# Side-chain replacements in a minibinder against a DUF4174 protein

The target was a DUF4174 domain-containing protein from Acetobacteraceae, possibly a single domain of it.

Target sequence: MALGLMTLMGATQSPSRLVIVVGQPNDPRVIQQHATLDQDAAALRERDVVVRGMTPEAAQHEWPDPGDKPEVIFEVLLIGKDGGVKLRRTTPVASSEITRLIDTMPMRQREMK

Starting binder sequence: GSVPGLRVSAINLPGGPEQMVYISVNGNPSIVPVKEARKALIAFAKKMPKKQKKKAKEFIKELEKLSDKELFEVLSNDRIIDEVLRYYFPDAPQ

In silico complex, binder last:
Amino acid sequence: MALGLMTLMGATQSPSRLVIVVGQPNDPRVIQQHATLDQDAAALRERDVVVRGMTPEAAQHEWPDPGDKPEVIFEVLLIGKDGGVKLRRTTPVASSEITRLIDTMPMRQREMK
Amino acid sequence: GSVPGLRVSAINLPGGPEQMVYISVNGNPSIVPVKEARKALIAFAKKMPKKQKKKAKEFIKELEKLSDKELFEVLSNDRIIDEVLRYYFPDAPQ
């Protein structure tokens, strides 16, 4: 199967949940978090999760923290299909914590009907 | 996507300076620009055993046909890249 042909076939388009790993690409916590999520990619994909990285400045612009917070260097966000912030952590997060949280959401429970 | 000894996926990094790729070769993870990911994928393919060398060489040739943008797009779809890796690297454990 040619790589070029697979590119043309593209991905299916569906609403996604987002796990955003905030920080610099060379931050060991960012690398570790991506490694953790990749190990459970199938479970995350089954829940329509897309994993993305983002700089602290860009993430604060898109999902401002409502509190008075000092500089954010590392953060993990879970963004629901409705665009709401469902999780905001400044320490690494296990994939099982993310999947368990998603499984409690009413929209997820309707998806599993 | 992954096969034994290789995990790779694109990271869309809005607000960052370039397209970045998560890649782990034999348990050594890093996040690198797509140009470096290309080199790592080629290096992985070159280490394949004799019975897999034909497909590994085909993989390298196909990678070389893709622009950095096209490669990043393929790596961005985990389901697609998982199927691509399983085709080119059908290793013995499975």
């Amino acid at each position: 199967m040619a790589l070029g042909l697979m590119t043309l076939m593209g991905a299916t388009q569906s609403p996604s949940r987002l796990v955003i790993v905030v920080g610099q690409p060379n931050d060991p916590r960012v690398i570790q978090q991506h490694a953790t999520l990749d190990q459970d990619a199938a479970a995350l994909r089954e829940r329509d999760v897309v994993v993305r990285g983002m700089t602290p400045e860009a993430a604060q612009h898109e999902w401002p923290d409502p509190g008075d917070k000092p500089e954010v260097i590392f953060e993990v966000l879970l963004i629901g299909k409705d665009g709401g912030v469902k999780l905001r952590r400044t320490t690494p997060v296990a994939s099982s914590e993310i999947t368990r949280l998603i499984d409690t959401m009413p929209m997820r429970q309707r998806e599993m009907k | 996507g992954s096969v034994p000894g290789l995990r790779v996926s694109a990271i869309n990094l809005p607000g960052g300076p370039e397209q970045m790729v998560y890649i782990s070769v034999n348990g050594n993870p890093s996040i690198v620009p797509v140009k470096e990911a290309r080199k790592a994928l080629i290096a992985f393919a070159k280490k394949m055993p004799k019975k897999q060398k034909k497909k590994a060489k085909e993989f390298i040739k196909e990678l070389e046909k893709l622009s950095d943008k096209e490669l990043f797009e393929v790596l961005s779809n985990d389901r697609i890249i998982d199927e691509v890796l399983r085709y080119y690297f059908p290793d013995a454990p499975q």

All structures and outcomes were computed rather than measured, with each effect inferred by comparing predicted interfaces.

## Y22V

After Y22V, the binder showed a predicted loss in affinity relative to the starting design. Its strand residue Tyr22 had lain against His34, Ala35 and Asp38 on a target helix, whereas with valine the complex could not be modelled reliably. The short, branched side chain probably could not cover the same stretch of helix. The starting sequence remained the working design.

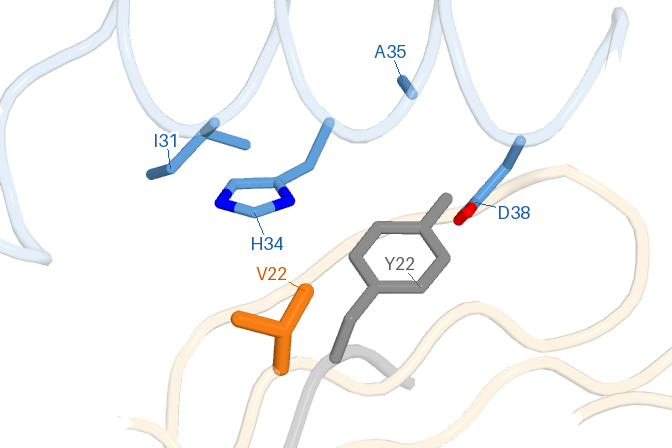
Y22V beside target Ile31, His34, Ala35 and Asp38, with the old side chain in gray, the new one in orange and target residues in blue. Each close-up shows one of several predicted models, with close polar atoms joined by dashes; the description keeps to bonds found in a majority of the models.

## Y22F

Y22F against the working design gave a large advantage in predicted binding to the variant. Phenylalanine kept the contacts with target His34, Ala35 and Asp38. Elsewhere, binder Leu13 and Pro17 reached target Pro25, and binder Pro14 formed a backbone hydrogen bond with target Thr55, while contacts with target Thr7, Gly10 and Gly53 thinned or disappeared. Taken with the valine result, this suggested that the site favored an aromatic ring, preferably without a hydroxyl that is costly to remove from water. Y22F was carried forward.

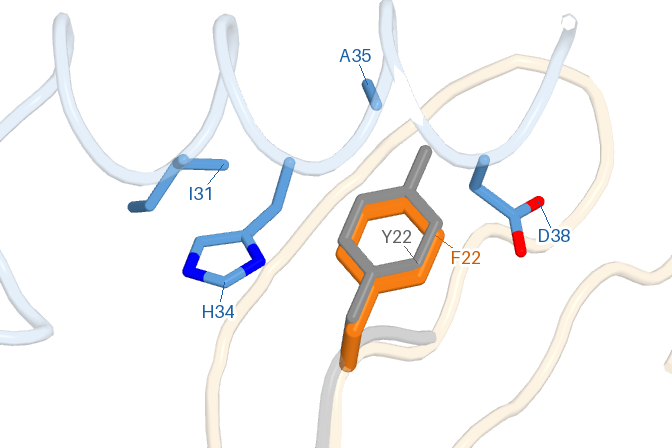
Y22F with target Ile31, His34, Ala35 and Asp38.

## S9A

S9A made predicted binding weaker. Ser9, on a binder strand, had only grazed target Asp38, and alanine made no consistent contact. A hydroxyl may suit the neighborhood of that carboxylate better than a methyl group, although so faint a contact was a thin explanation. Ser9 stayed.

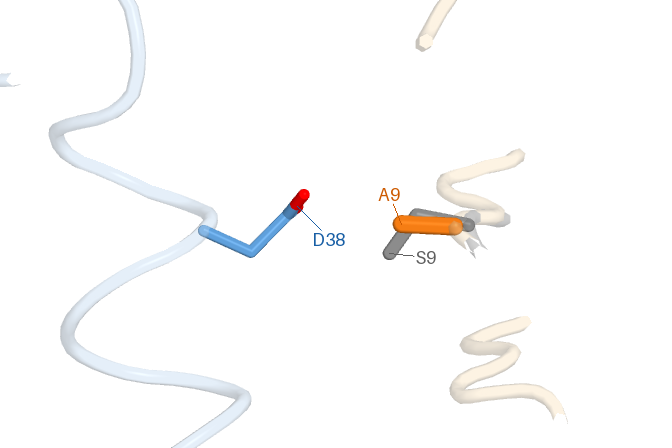
S9A near target Asp38.

## S30G

If S30G were made, the model indicated, binding would probably be severely compromised. Binder Ser30 had made only marginal contact with target Ile31, yet the glycine variant had no dependable binding position. That contact did not explain the size of the loss. Flexible glycine may have loosened the strand that presents binder Pro29 and Ile31 to the target. Ser30 was retained.

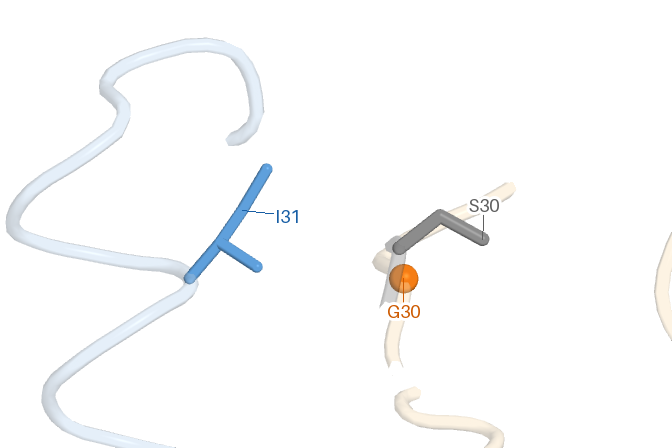
S30G near target Ile31.

## P17M

After P17M, computed affinity fell below that of the working design. Pro17, in a binder loop, had rested on target Pro25, but methionine found no stable partner. Binder Leu13 also left Pro25, and the backbone hydrogen bonds from binder Asn12 to target Gly53 and from binder Pro14 to target Thr55 disappeared. The long, flexible side chain seemed to have unsettled the loop, and it was not kept.

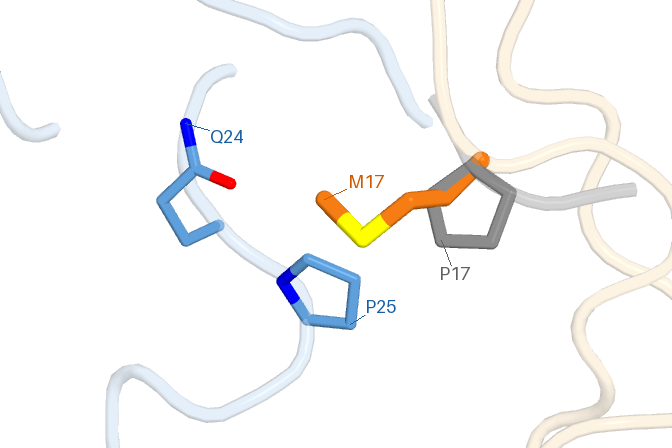
P17M with target Gln24 and Pro25.

## I31L

I31L against the working design left a large predicted advantage with the working design. The binder's strand residue Ile31 had nestled among target Pro25, Val30, Ile31 and His34. With leucine, no trustworthy arrangement of the complex emerged. The two side chains are equal in size and similarly hydrophobic, so shape was the likely issue on this background: isoleucine branches nearer the backbone and also suits strands well. Isoleucine stayed.

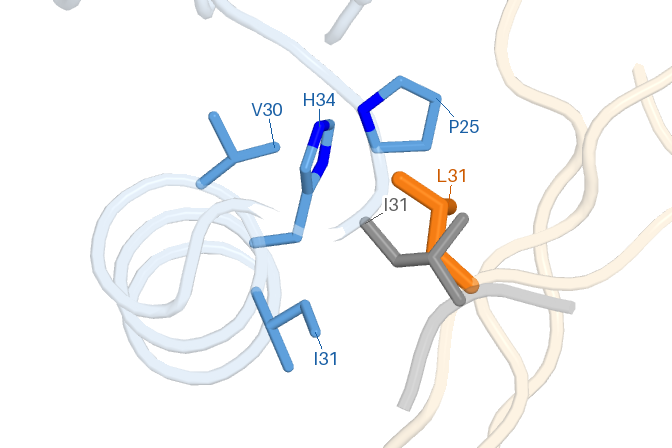
Binder I31L among target Pro25, Val30, Ile31 and His34.

## N12E/L13Y

N12E/L13Y made modelled binding much stronger. In the binder loop, Glu12 kept the backbone hydrogen bond that asparagine had made with target Gly53, and added packing and a salt bridge with Arg52 on the same target strand. Tyr13 covered target Pro25, Gly53 and Met54, as leucine had. Binder Pro14 lost its hydrogen bond to target Thr55, and binder Pro29 left target Ala35.

Charge pairing and a broader ring surface were both plausible benefits, but their shares could not be separated. Both replacements joined Phe22 in the working design.

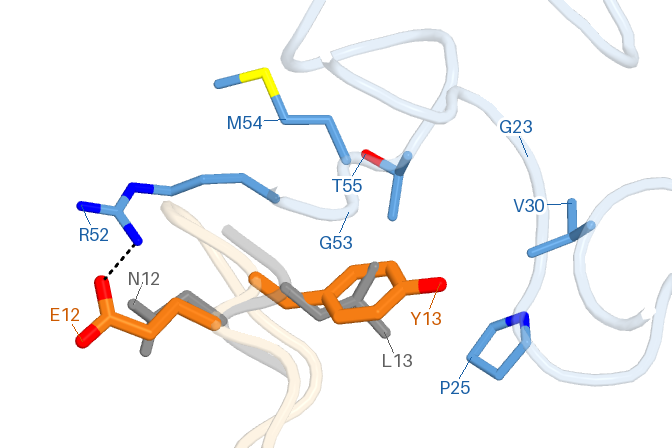
N12E/L13Y with target Gly23, Pro25, Val30, Arg52, Gly53, Met54 and Thr55.

## M20Q

If M20Q were made, predicted binding would probably be untouched. Glutamine lay against target Pro25 just as the binder's strand residue Met20 had, and binder Tyr13 gained a hydrogen bond to the backbone of target Gly23. A polar side chain of similar length apparently served as well here. With no clear gain, Met20 was kept.

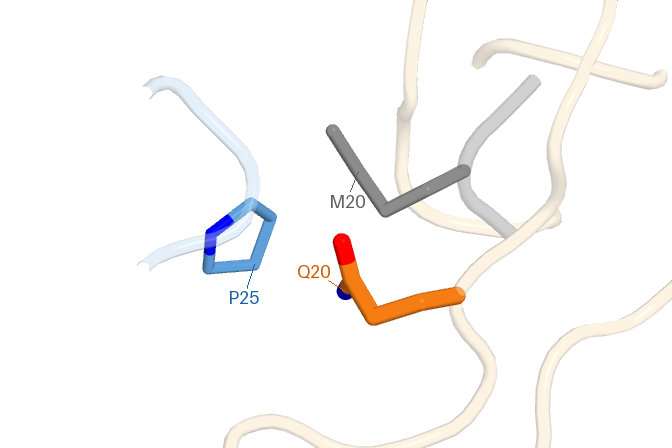
M20Q against target Pro25.

## I31E

After I31E, the binder showed a steep predicted loss in affinity relative to the working design. Glutamate still reached target Pro25, but no longer touched target Val30, Ile31 or His34. Much of the packing was gone, and a carboxylate was probably a poor match for this mostly nonpolar patch. The replacement was dropped.

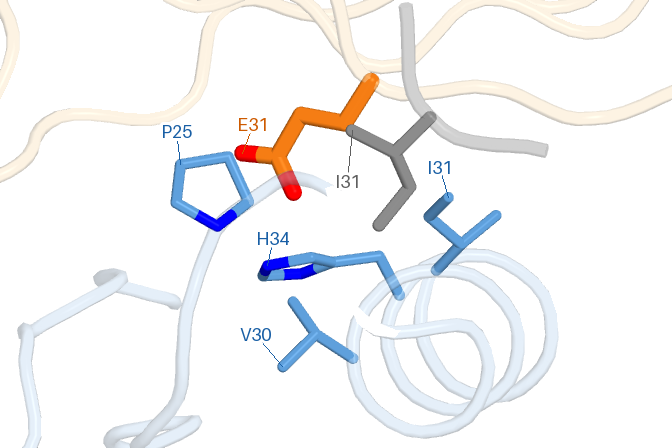
Binder I31E with target Pro25, Val30, Ile31 and His34.

## P14L/I31L

P14L/I31L against the working design was a tie in predicted binding. Binder Leu14 kept proline's contacts with target Arg52 and Met54 and added a backbone hydrogen bond with Gly53, while binder Tyr13 bonded to the backbone of target Gly23. Binder Leu31 touched only target Pro25, giving up the helix contacts of isoleucine.

The loop may have made up for the poorer packing at position 31. However, N12E/L13Y had entered the design since I31L was tried alone, so the tolerance could not be credited to P14L. Neither replacement was adopted.

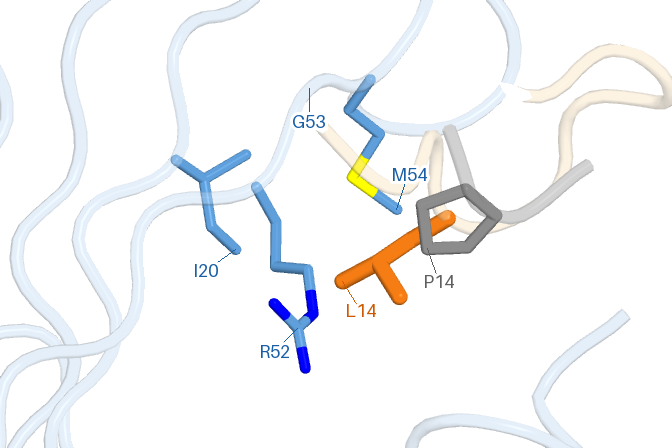
P14L with target Ile20, Arg52, Gly53 and Met54.

## P17I/D78A

P17I/D78A made no real difference to computed binding. Binder Ile17 kept proline's contact with target Pro25 and extended to Thr55, so unlike methionine it stayed engaged. On a binder helix, Ala78 gave up the salt bridge from Asp78 to target Arg45 and scarcely reached that residue. The effects may have cancelled, or both may have been small. The working design was unchanged.

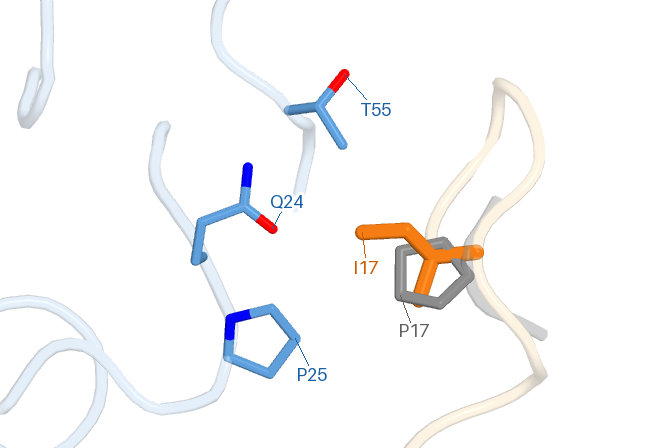
P17I with target Gln24, Pro25 and Thr55.

## I31S

If I31S were made, binding would be expected to suffer greatly. Serine hydrogen-bonded to the backbone of target Pro25 and touched target Ile31, but lost Val30 and His34, and the binder shifted on the target. The salt bridges from binder Arg7 to target Asp38 and from binder Glu12 to target Arg52 broke, as did the backbone bond from Glu12 to Gly53.

New contacts from binder Ser9 to target Asp38, and from binder Tyr13 to target Gly23 and Thr55, did not compensate. The nonpolar bulk of isoleucine appeared to help seat the whole interface, and it was retained.

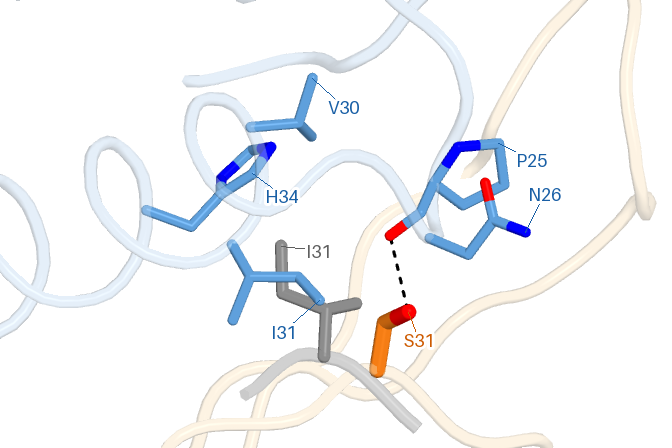
Binder I31S with target Pro25, Asn26, Val30, Ile31 and His34.

## P14A/M20Q

After P14A/M20Q, predicted affinity was on a par with the working design. Binder Ala14 lost proline's contact with target Arg52, kept Met54, and formed backbone hydrogen bonds with Gly53 and Thr55. Binder Gln20 again lay on target Pro25, and binder Tyr13 again bonded to target Gly23. Since M20Q alone had also been neutral, position 14 seemed not to need the proline ring. The pair was not carried forward.

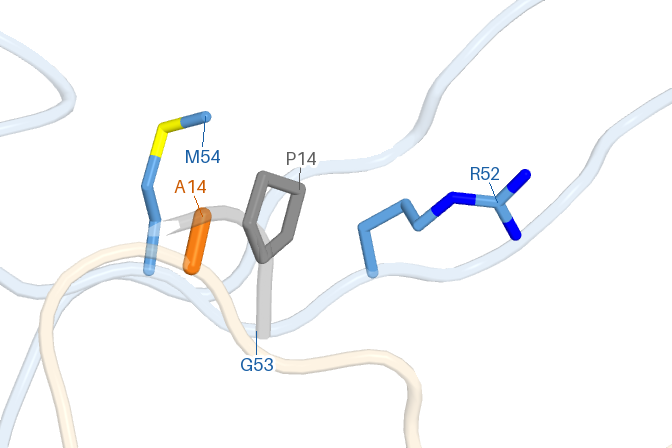
P14A with target Arg52, Gly53 and Met54.

## D78K

D78K against the working design was level in modelled binding. Lysine replaced the binder's salt bridge to target Arg45 with a like charge close by, though it still packed against the arginine. Tolerance of a full charge reversal suggested that this ion pair contributed little, perhaps because water screened it. Asp78 stayed.

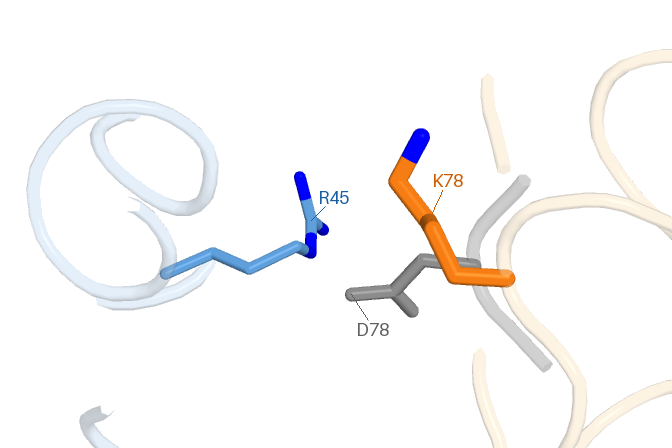
D78K beside target Arg45.

## G16L

G16L made predicted binding stronger. Gly16, in the binder loop, had only brushed target Thr55, whereas leucine lay against both Pro25 and Thr55. Binder Tyr13 gained contact with Thr55 and the hydrogen bond to the target's Gly23 backbone, and binder Pro14 recovered its backbone bond with Thr55. Binder Glu12 lost its salt bridge to target Arg52.

The Gly23 bond had also appeared in variants that brought no gain, so filling the space between two target loops was the likelier benefit. G16L entered the working design.

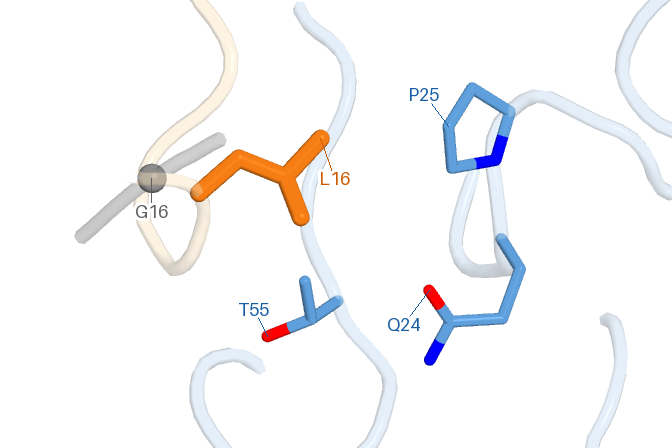
G16L with target Gln24, Pro25 and Thr55.

## E70Q

If E70Q were made, binding would probably be unaffected, according to the prediction. Glu70, on a binder helix, had no persistent target contact, and glutamine only skimmed target Met6. The position seemed too peripheral for removal of its charge to matter, and Glu70 was kept.

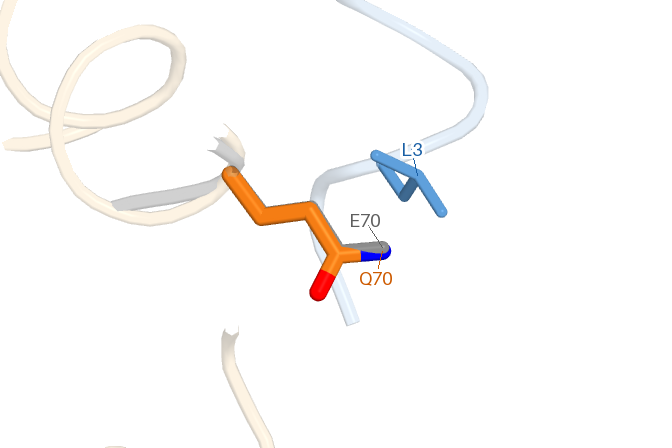
E70Q near target Leu3, with the old binder laid onto the new pose.

## E12D

After E12D, the binder showed predicted parity in affinity with the working design. Aspartate kept the backbone bond with target Gly53 and traded glutamate's packing on Arg52 for a salt bridge. Farther away, binder Glu62 and Val84 met target Leu3, and binder Ile80 met target Met6. None of this yielded a net gain, suggesting that either acidic residue suited the position. Glu12 stayed.

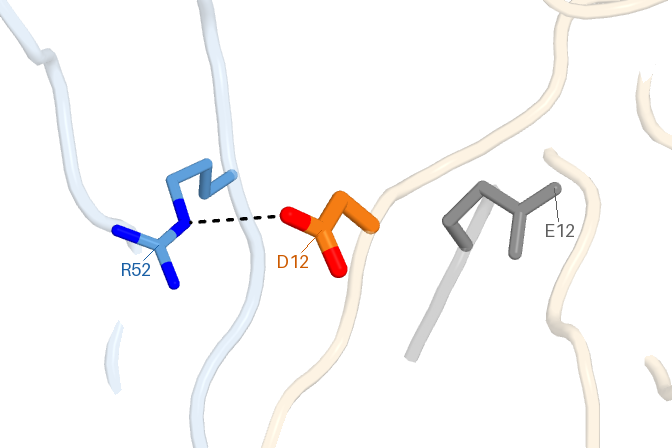
E12D beside target Arg52.

## R7W/D78S

R7W/D78S against the working design gave the advantage in predicted binding to the working design. The binder's strand residue Arg7 had held target Asp38 through a salt bridge and a hydrogen bond to its backbone. Tryptophan made neither and lay against target Gln39, while binder Phe22 also lost contact with Asp38. Binder Ser78 gave up the salt bridge to target Arg45.

Because position 78 had tolerated lysine, the loss of Arg7 was the more likely cause, although R7W was not tested alone. Both replacements were set aside.

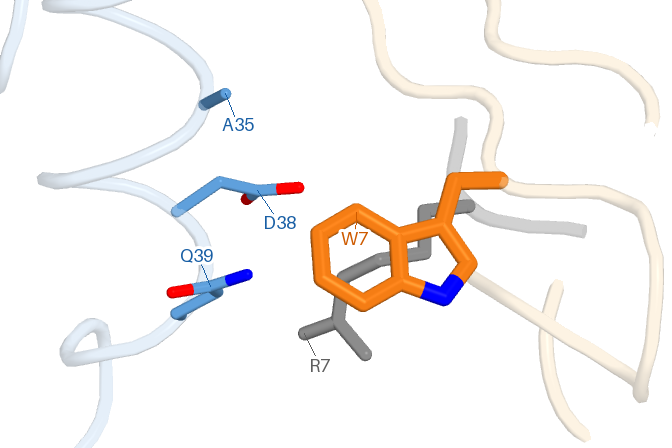
R7W with target Ala35, Asp38 and Gln39.

## Y13H

Y13H made computed binding weaker. Histidine still touched target Gly53, Met54 and Thr55, but lost tyrosine's packing on Pro25 and its hydrogen bond to the Gly23 backbone. Binder Pro14 also lost its backbone bond with Thr55, and a restored salt bridge from binder Glu12 to target Arg52 did not offset these losses. The smaller, more polar ring probably could not span the gap between the target's strand and its Pro25 loop. Tyr13 was retained.

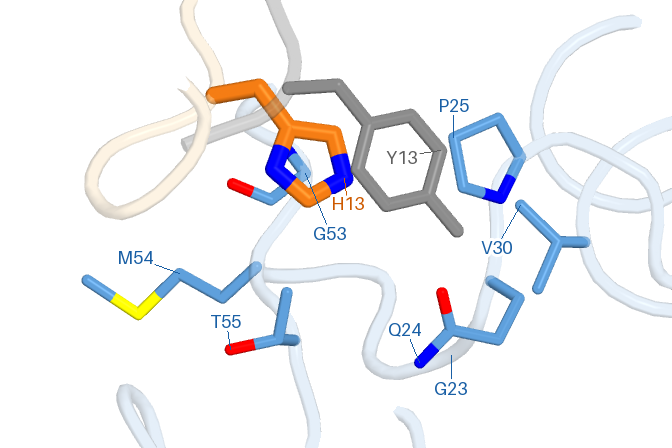
Y13H with target Gly23, Gln24, Pro25, Val30, Gly53, Met54 and Thr55.

## The final design

The best design overall carried N12E/L13Y/G16L/Y22F. It was predicted to bind far better than the starting binder, and its interface was modelled with confidence.

Final binder sequence: GSVPGLRVSAIEYPGLPEQMVFISVNGNPSIVPVKEARKALIAFAKKMPKKQKKKAKEFIKELEKLSDKELFEVLSNDRIIDEVLRYYFPDAPQ

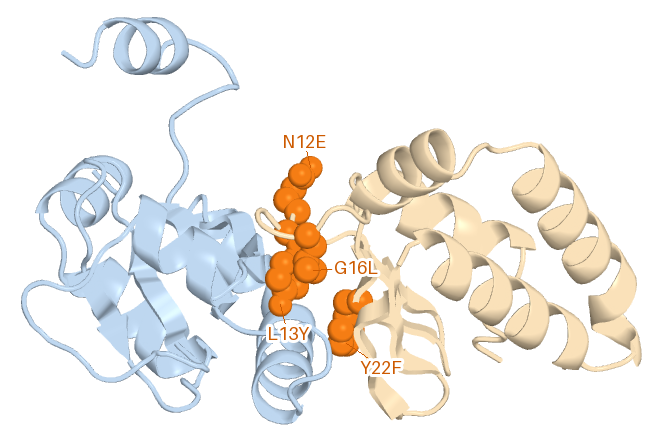
The final complex, with the target in pale blue, the binder in pale orange and the side chains that differ from the start as orange spheres.

## What the predictions favored

Along the target helix, the predictions favored well-fitted nonpolar side chains. Binder position 22 did best with phenylalanine over target His34, Ala35 and Asp38, while tyrosine did less well and valine worse still. Binder position 31 favored isoleucine among target Pro25, Val30, Ile31 and His34. Charged or small polar residues there were very costly, and leucine was tolerated only in a later design with a different loop.

Across target Pro25 and the stretch from Arg52 to Thr55, the predictions favored a binder loop combining backbone hydrogen bonds with broad packing. That meant tyrosine rather than histidine at 13, leucine rather than glycine at 16, and either glutamate or aspartate at 12, facing Arg52. Methionine at 17 was best avoided.

Near target Asp38, the results supported keeping binder Ser9 and, less directly, the positive charge of Arg7. Binder Ser30 was also worth keeping, since glycine there cost far more than its contacts suggested. Binder positions 14, 20, 70 and 78 appeared permissive for the replacements tried. Overall, the predictions favored close packing around target Pro25 and His34 more consistently than salt bridges to target Arg45 or Arg52.